The target is 4-carboxymuconolactone decarboxylase from Actinomycetes.

Target sequence: MTSGTDNGYLDGDQLRRDIMGDGWVDRSNSGSTDALAHFSQLAGLHAWNAFWARPGLELRIRSALTIGAMTAMEATDELSTHIQGSLRCGLLNPEEIREVLLHLIPYLGFLRVRQAIVVVNDILAEAEASGSASPGAN

Starting minibinder sequence: MTKEEAKQKGKEAVAYLKEQGVTDDDELIDAYYWVRFLASGNYSPDALDKLMDEIVAMDDEELKEEAGLN

This is the structural model for those sequences.
Amino acid sequence: MTSGTDNGYLDGDQLRRDIMGDGWVDRSNSGSTDALAHFSQLAGLHAWNAFWARPGLELRIRSALTIGAMTAMEATDELSTHIQGSLRCGLLNPEEIREVLLHLIPYLGFLRVRQAIVVVNDILAEAEASGSASPGAN
Amino acid sequence: MTKEEAKQKGKEAVAYLKEQGVTDDDELIDAYYWVRFLASGNYSPDALDKLMDEIVAMDDEELKEEAGLN
């Protein structure tokens, strides 16, 4: 039916929470200053309602693009949340995320990519230690 | 080129950049690895994976030592 562009969401608000997690969304809405908090809240709403929920590009491709952008910005907390969301929603698997990051070395350098890979490794180690949401899949 | 020869090329690049006024350790370490990787002549997926595994396993002081910054 769809060419892989129908993500099944009616609007971006629930998609934002599913991928990023409720804690992240609540923190983003409360920002560090009144003016910055208001801008961040509006930008977040527009990003999810107008851009993430758009047809025409699969969510997994949007996830890879966003992981790359967060890596370039060295936005480590946001990167971590996007990686966790990608894994939680089954958009990208760990090997695909690694390939996305390695692909960026010519553009971002080894150290920025190293930082991102450390984030991935920490997330995966945390998931193994806690047994993940799928207890004892082993 | 041997692994040690490629490392030496990386260290030479760092020394040159320091002469040109570059002071940021992260920029210098990144240049070290870029030149080391290019000088190695081995760009296979396995070679890159091993290099990145090495880099990820190091802390900041180990990276500085490897690049010749301490």

All structures, and all effects on binding, are computed rather than measured.

## Mutant 1: D26E/D30W

Both substitutions fall in the binder's helix 2. D26 rests against target L111, while D30 touches target G109 and L111 and hydrogen-bonds to the backbone of F110 and L111.

Predicted affinity turns out far lower, so the starting sequence remains the working design. No reliable bound structure emerges. Tryptophan may be unable to replace aspartate's hydrogen bonds, though D26E could contribute.

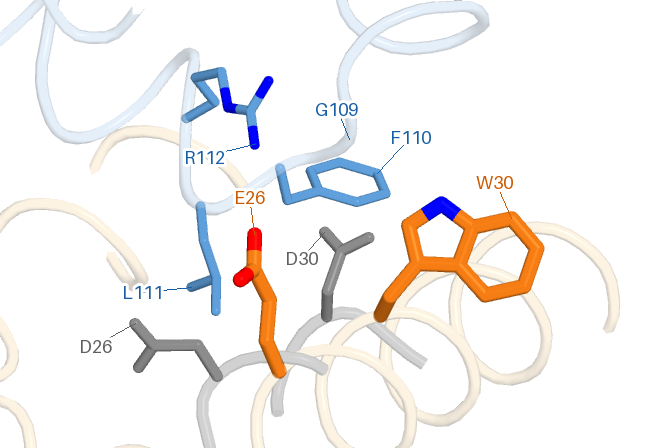
D30W and D26E near target G109, F110, L111 and R112, with old side chains gray, new ones orange and target residues blue. Dashes in these pictures mark polar contacts in a single prediction; the text follows the consensus of the predictions, so the two can differ.

## Mutant 2: Y33L

Binder Y33, in helix 2, lies against target F110.

With Y33L, predicted binding is on par with the working design, which stays unchanged. Leucine still touches F110, suggesting that this contact needs no aromatic ring.

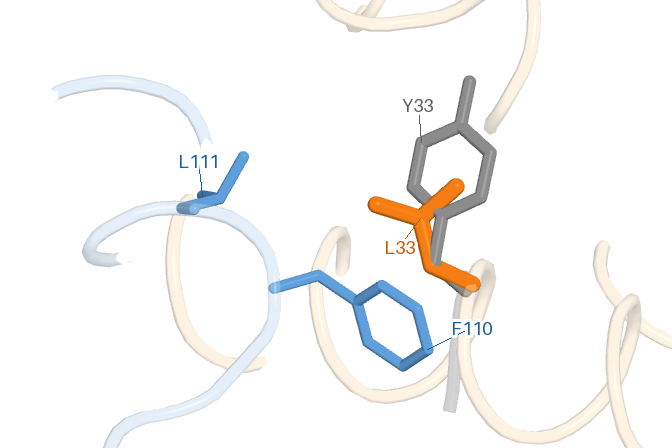
Y33L beside target F110 and L111.

## Mutant 3: D60Y

Binder D60, in helix 4, forms a salt bridge with target R114.

Per the model, D60Y probably enhances recognition of the target, and it joins the working design. Tyrosine loses the bridge and only grazes target L111 and R114, so the contacts do not explain the gain.

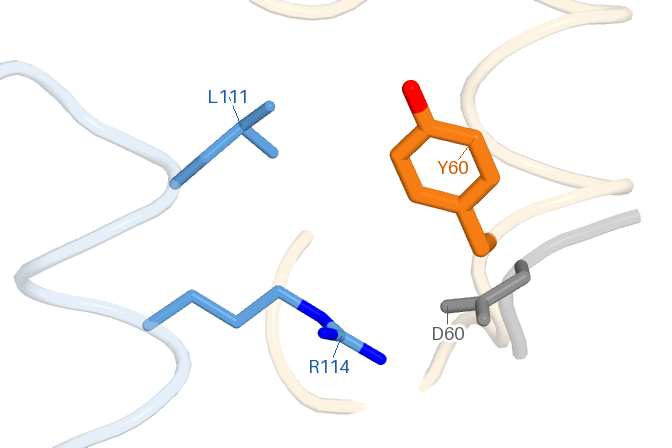
D60Y with target L111 and R114.

## Mutant 4: W34Y/I55W

Binder W34, in helix 2, covers target I105, P106 and F110. Binder I55, in helix 3, touches target F110 and R114, and its backbone hydrogen-bonds to that arginine.

With W34Y/I55W, the binder is expected to bind less avidly, and the pair is dropped. Its placement is uncertain. Tryptophan might crowd position 55, but the two effects cannot be separated.

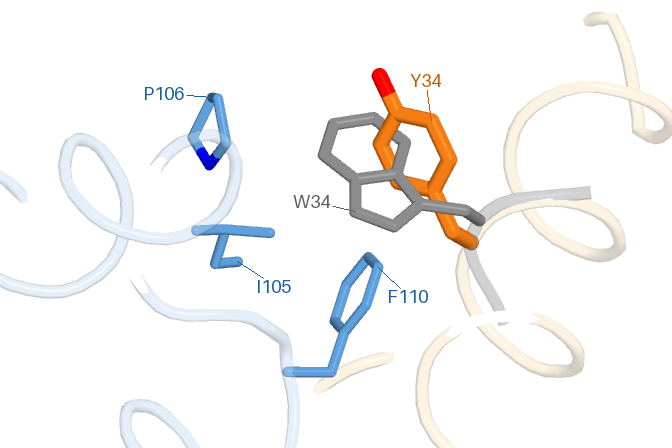
W34Y near target I105, P106 and F110.

## Mutant 5: L48W/M58D

Binder L48, in helix 3, brushes target I105 and F110. Binder M58, in a loop, hydrogen-bonds through its backbone to target R114.

L48W/M58D greatly weakens predicted affinity and is discarded. Without a dependable complex, crowding by tryptophan and disturbance of the loop by aspartate remain only possibilities.

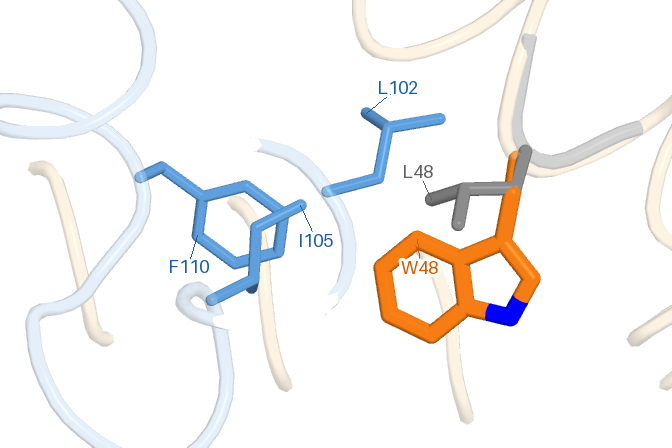
L48W beside target L102, I105 and F110.

## Mutant 6: W34I/V56L

Binder W34 contacts target I105, P106 and F110, and binder V56, in helix 3, contacts target R114 and I117.

Modeling suggests that W34I/V56L loosens binding considerably, so the working design stands. No trustworthy arrangement is found. Both residues remain hydrophobic, hinting that shape matters at one or both sites.

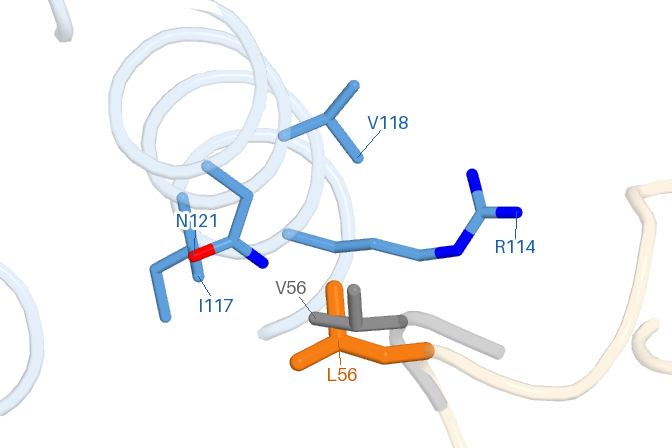
V56L with target R114, I117, V118 and N121.

## Mutant 7: W34Q

Binder W34, lying over target I105, P106 and F110, now becomes a smaller, polar glutamine.

Computed affinity following W34Q turns out higher, and the substitution is kept. Glutamine retains only the F110 contact. Binder F37 now meets F110 too, while binder V56 leaves target R114. Removing the bulky ring may let helix 2 settle better around F110.

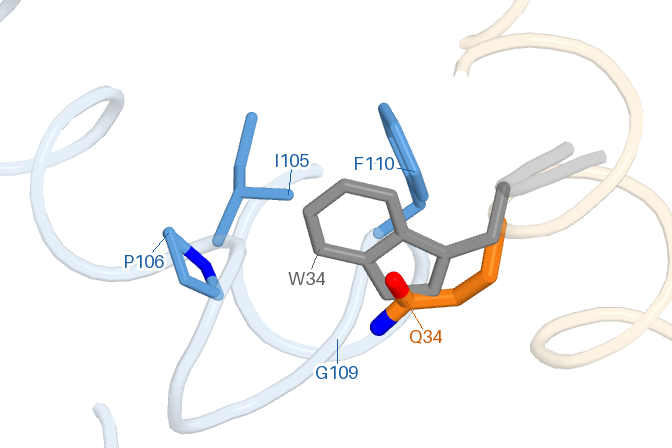
W34Q near target I105, P106, G109 and F110.

## Mutant 8: I29V/D59E

Binder I29, in helix 2, leans on target L111, and the binder's loop residue D59 scarcely reaches target R114.

This mutant is predicted to bind more loosely than the working design and is set aside. Both contacts persist, and binder M52 and V56 gain contacts with target V113 and R114, respectively. The shorter valine may cover L111 less well, although D59E could equally be responsible.

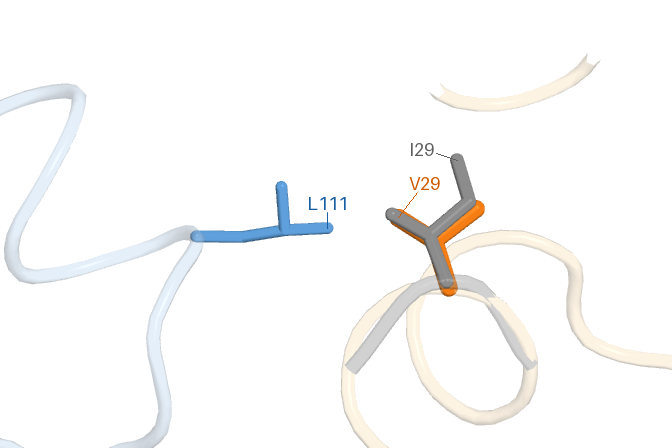
I29V beside target L111.

## Mutant 9: F37L

Binder F37, in helix 2, sets its ring against target F110.

According to the model, F37L probably impairs recognition, so phenylalanine stays. Leucine hardly reaches F110, and binder L51 loses its contact there as well. Position 37 seems to need the reach or flat face of a ring.

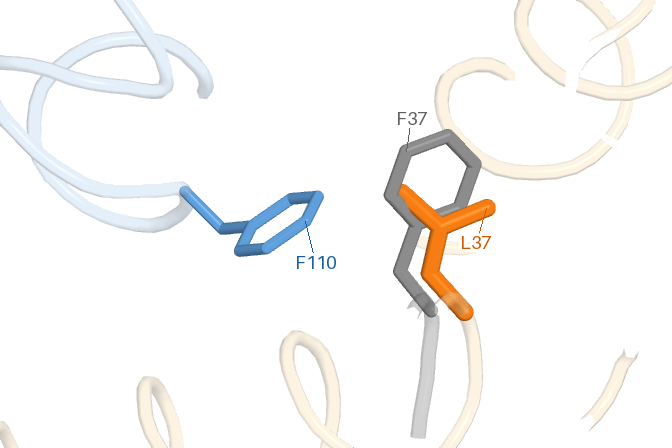
F37L next to target F110.

## Mutant 10: I55Q

Binder I55 sits against target F110 and R114, with a hydrogen bond from its backbone to R114.

With I55Q, the binder is expected to bind far less avidly, and isoleucine is retained. Glutamine preserves those interactions, and other helix 3 residues gain contacts, but binder I29 loses target L111. A plausible cost is burying a polar amide where a hydrocarbon sat.

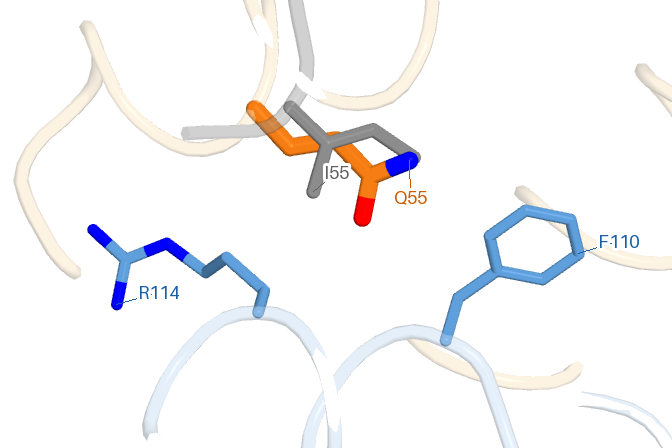
I55Q with target F110 and R114.

## Mutant 11: D30E/Y33F

Binder D30 touches target L111 and hydrogen-bonds to the target backbone at F110 and L111. Binder Y33 rests on F110.

D30E/Y33F improves predicted affinity, and both substitutions are carried forward. Glutamate keeps the hydrogen bonds and now lies against target G109 and F110. Phenylalanine stays on F110, and binder V56 regains target R114. The longer acid may reach the backbone more comfortably, or the less polar ring may suit F110; neither is tested alone.

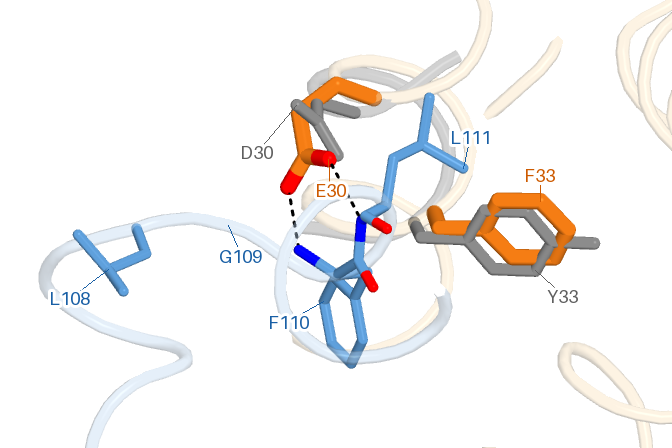
D30E and Y33F near target L108, G109, F110 and L111.

## Mutant 12: R36L/F37Y

In the binder's helix 2, R36 has no lasting contact with the target, while F37 touches target F110.

The modeled complex suggests that R36L/F37Y tightens binding, and it becomes the working design. Tyrosine keeps a ring on F110, leucine makes no lasting contact, and binder D49 comes near the like-charged target E99. These contacts offer no clear explanation for the gain.

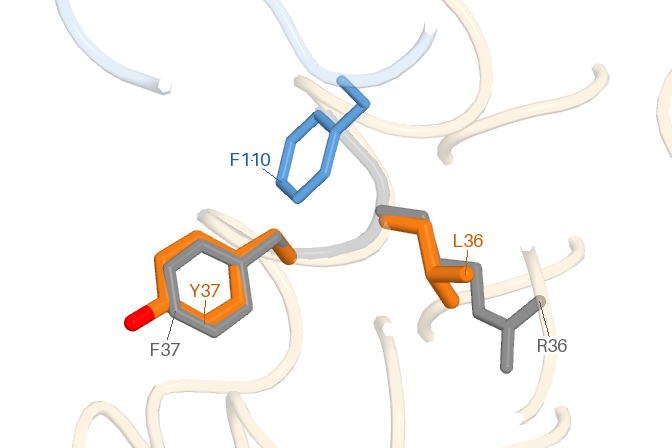
F37Y and R36L with target F110.

## Mutant 13: D26K/D49S

Binder D26 touches target L111. Binder D49, in helix 3, forms a salt bridge with target R98 but lies near target E99.

Predicted affinity turns out about the same, and the pair is not adopted. Lysine only skims L111, serine hydrogen-bonds to R98, and binder M52 trades target I105 for I117. New hydrogen bonds and reduced repulsion may offset the lost bridge.

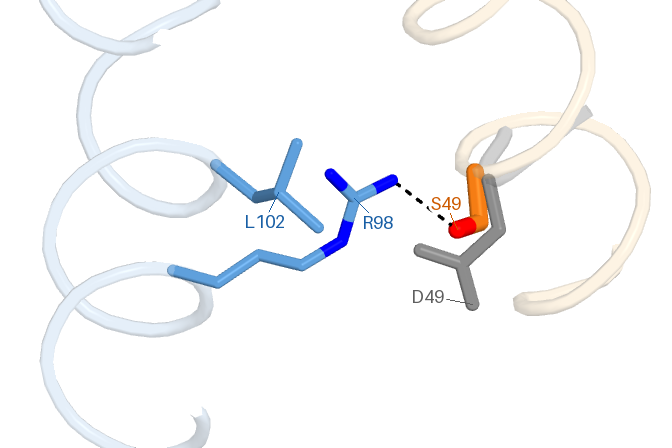
D49S beside target R98 and L102.

## Mutant 14: E30Y/Q34I

Binder E30 lies against target G109 and F110 and hydrogen-bonds to the backbone of F110 and L111. Binder Q34 also touches F110.

Binding is predicted to be much looser than for the working design, and the mutant is discarded. The binder cannot be placed reliably. Losing the carboxylate is a plausible cause, but isoleucine at 34 also appears in mutant 6 and may share the blame.

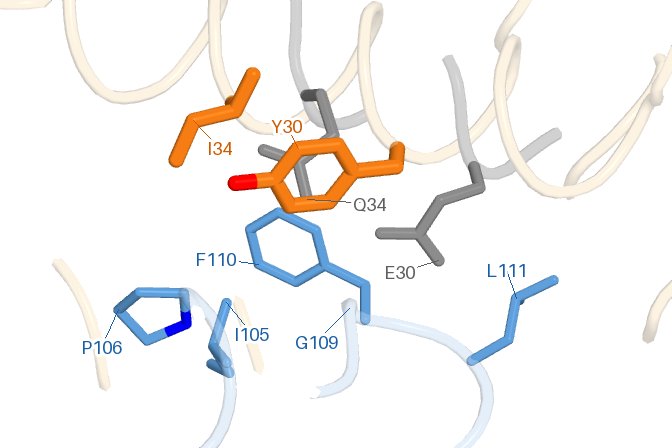
E30Y and Q34I near target I105, P106, G109, F110 and L111.

## Mutant 15: D53Q/D59E

Binder D53, in helix 3, forms a salt bridge with target R98, while binder D59 grazes target R114.

Per the model, D53Q/D59E probably impairs recognition, so neither is kept. Glutamine makes no persistent contact, and glutamate still only grazes R114. The lost bridge is the likeliest reason, though D59E, shared with mutant 8, cannot be excluded.

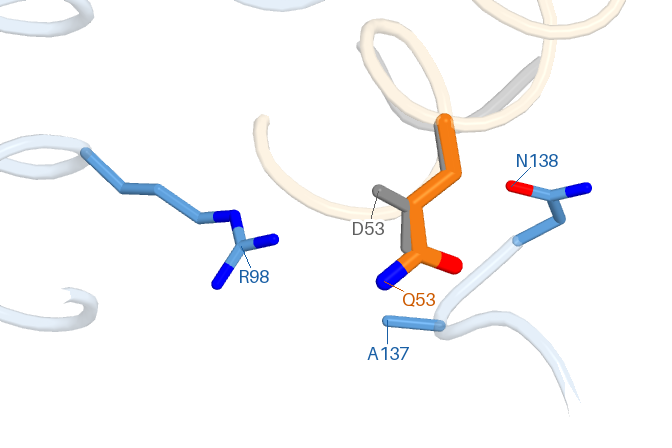
D53Q with target R98, A137 and N138.

## Mutant 16: E30K/I55T

Binder E30 hydrogen-bonds to the target backbone at F110 and L111, and binder I55 contacts target F110 and R114.

With E30K/I55T, the binder is expected to bind far less avidly, leaving the working design in place. Lysine bridges to target E74 and touches L111, but loses the backbone hydrogen bonds and approaches the positive target R112. Threonine keeps its predecessor's contacts with less hydrophobic surface. Either change could be costly.

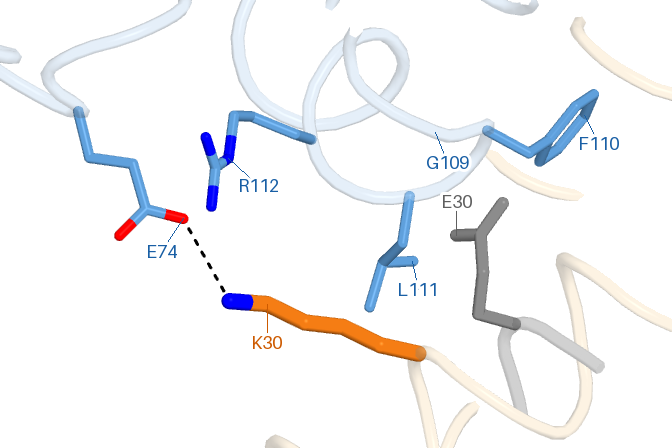
E30K near target E74, G109, F110, L111 and R112.

## The final design

The best design is mutant 12, which carries D30E/Y33F/W34Q/R36L/F37Y/D60Y. Its interface is confidently modeled, and it is predicted to bind far better than the start.

Final sequence: MTKEEAKQKGKEAVAYLKEQGVTDDDELIEAYFQVLYLASGNYSPDALDKLMDEIVAMDYEELKEEAGLN

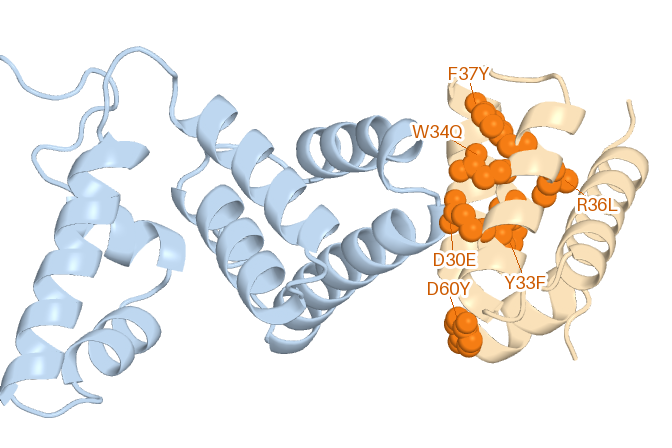
The final complex, with the target pale blue, the binder pale orange and side chains that differ from the start as orange spheres.

## What this target wants

The predictions favor a largely hydrophobic cradle around target F110, formed by binder F33, Q34, Y37, L51, M52 and I55. Position 37 prefers an aromatic ring, 33 also accepts leucine, 34 does better with glutamine than tryptophan, and 55 does best with isoleucine.

Around that core, they favor an acid at binder position 30 to accept hydrogen bonds from the target backbone, and probably another at 53 facing target R98. Binder D26 and I29 cover target L111, while binder M52, I55, V56, L63 and the M58 backbone surround target R114. The salt bridge from binder position 49 appears replaceable, and tyrosine outperforms the bridging aspartate at 60.

The predictions argue against glutamine at 55 and leucine at 37. Less certainly, since the evidence comes from paired substitutions, they also disfavor aromatic or positive residues at 30, isoleucine at 34, tryptophan or threonine at 55, and glutamate at 59.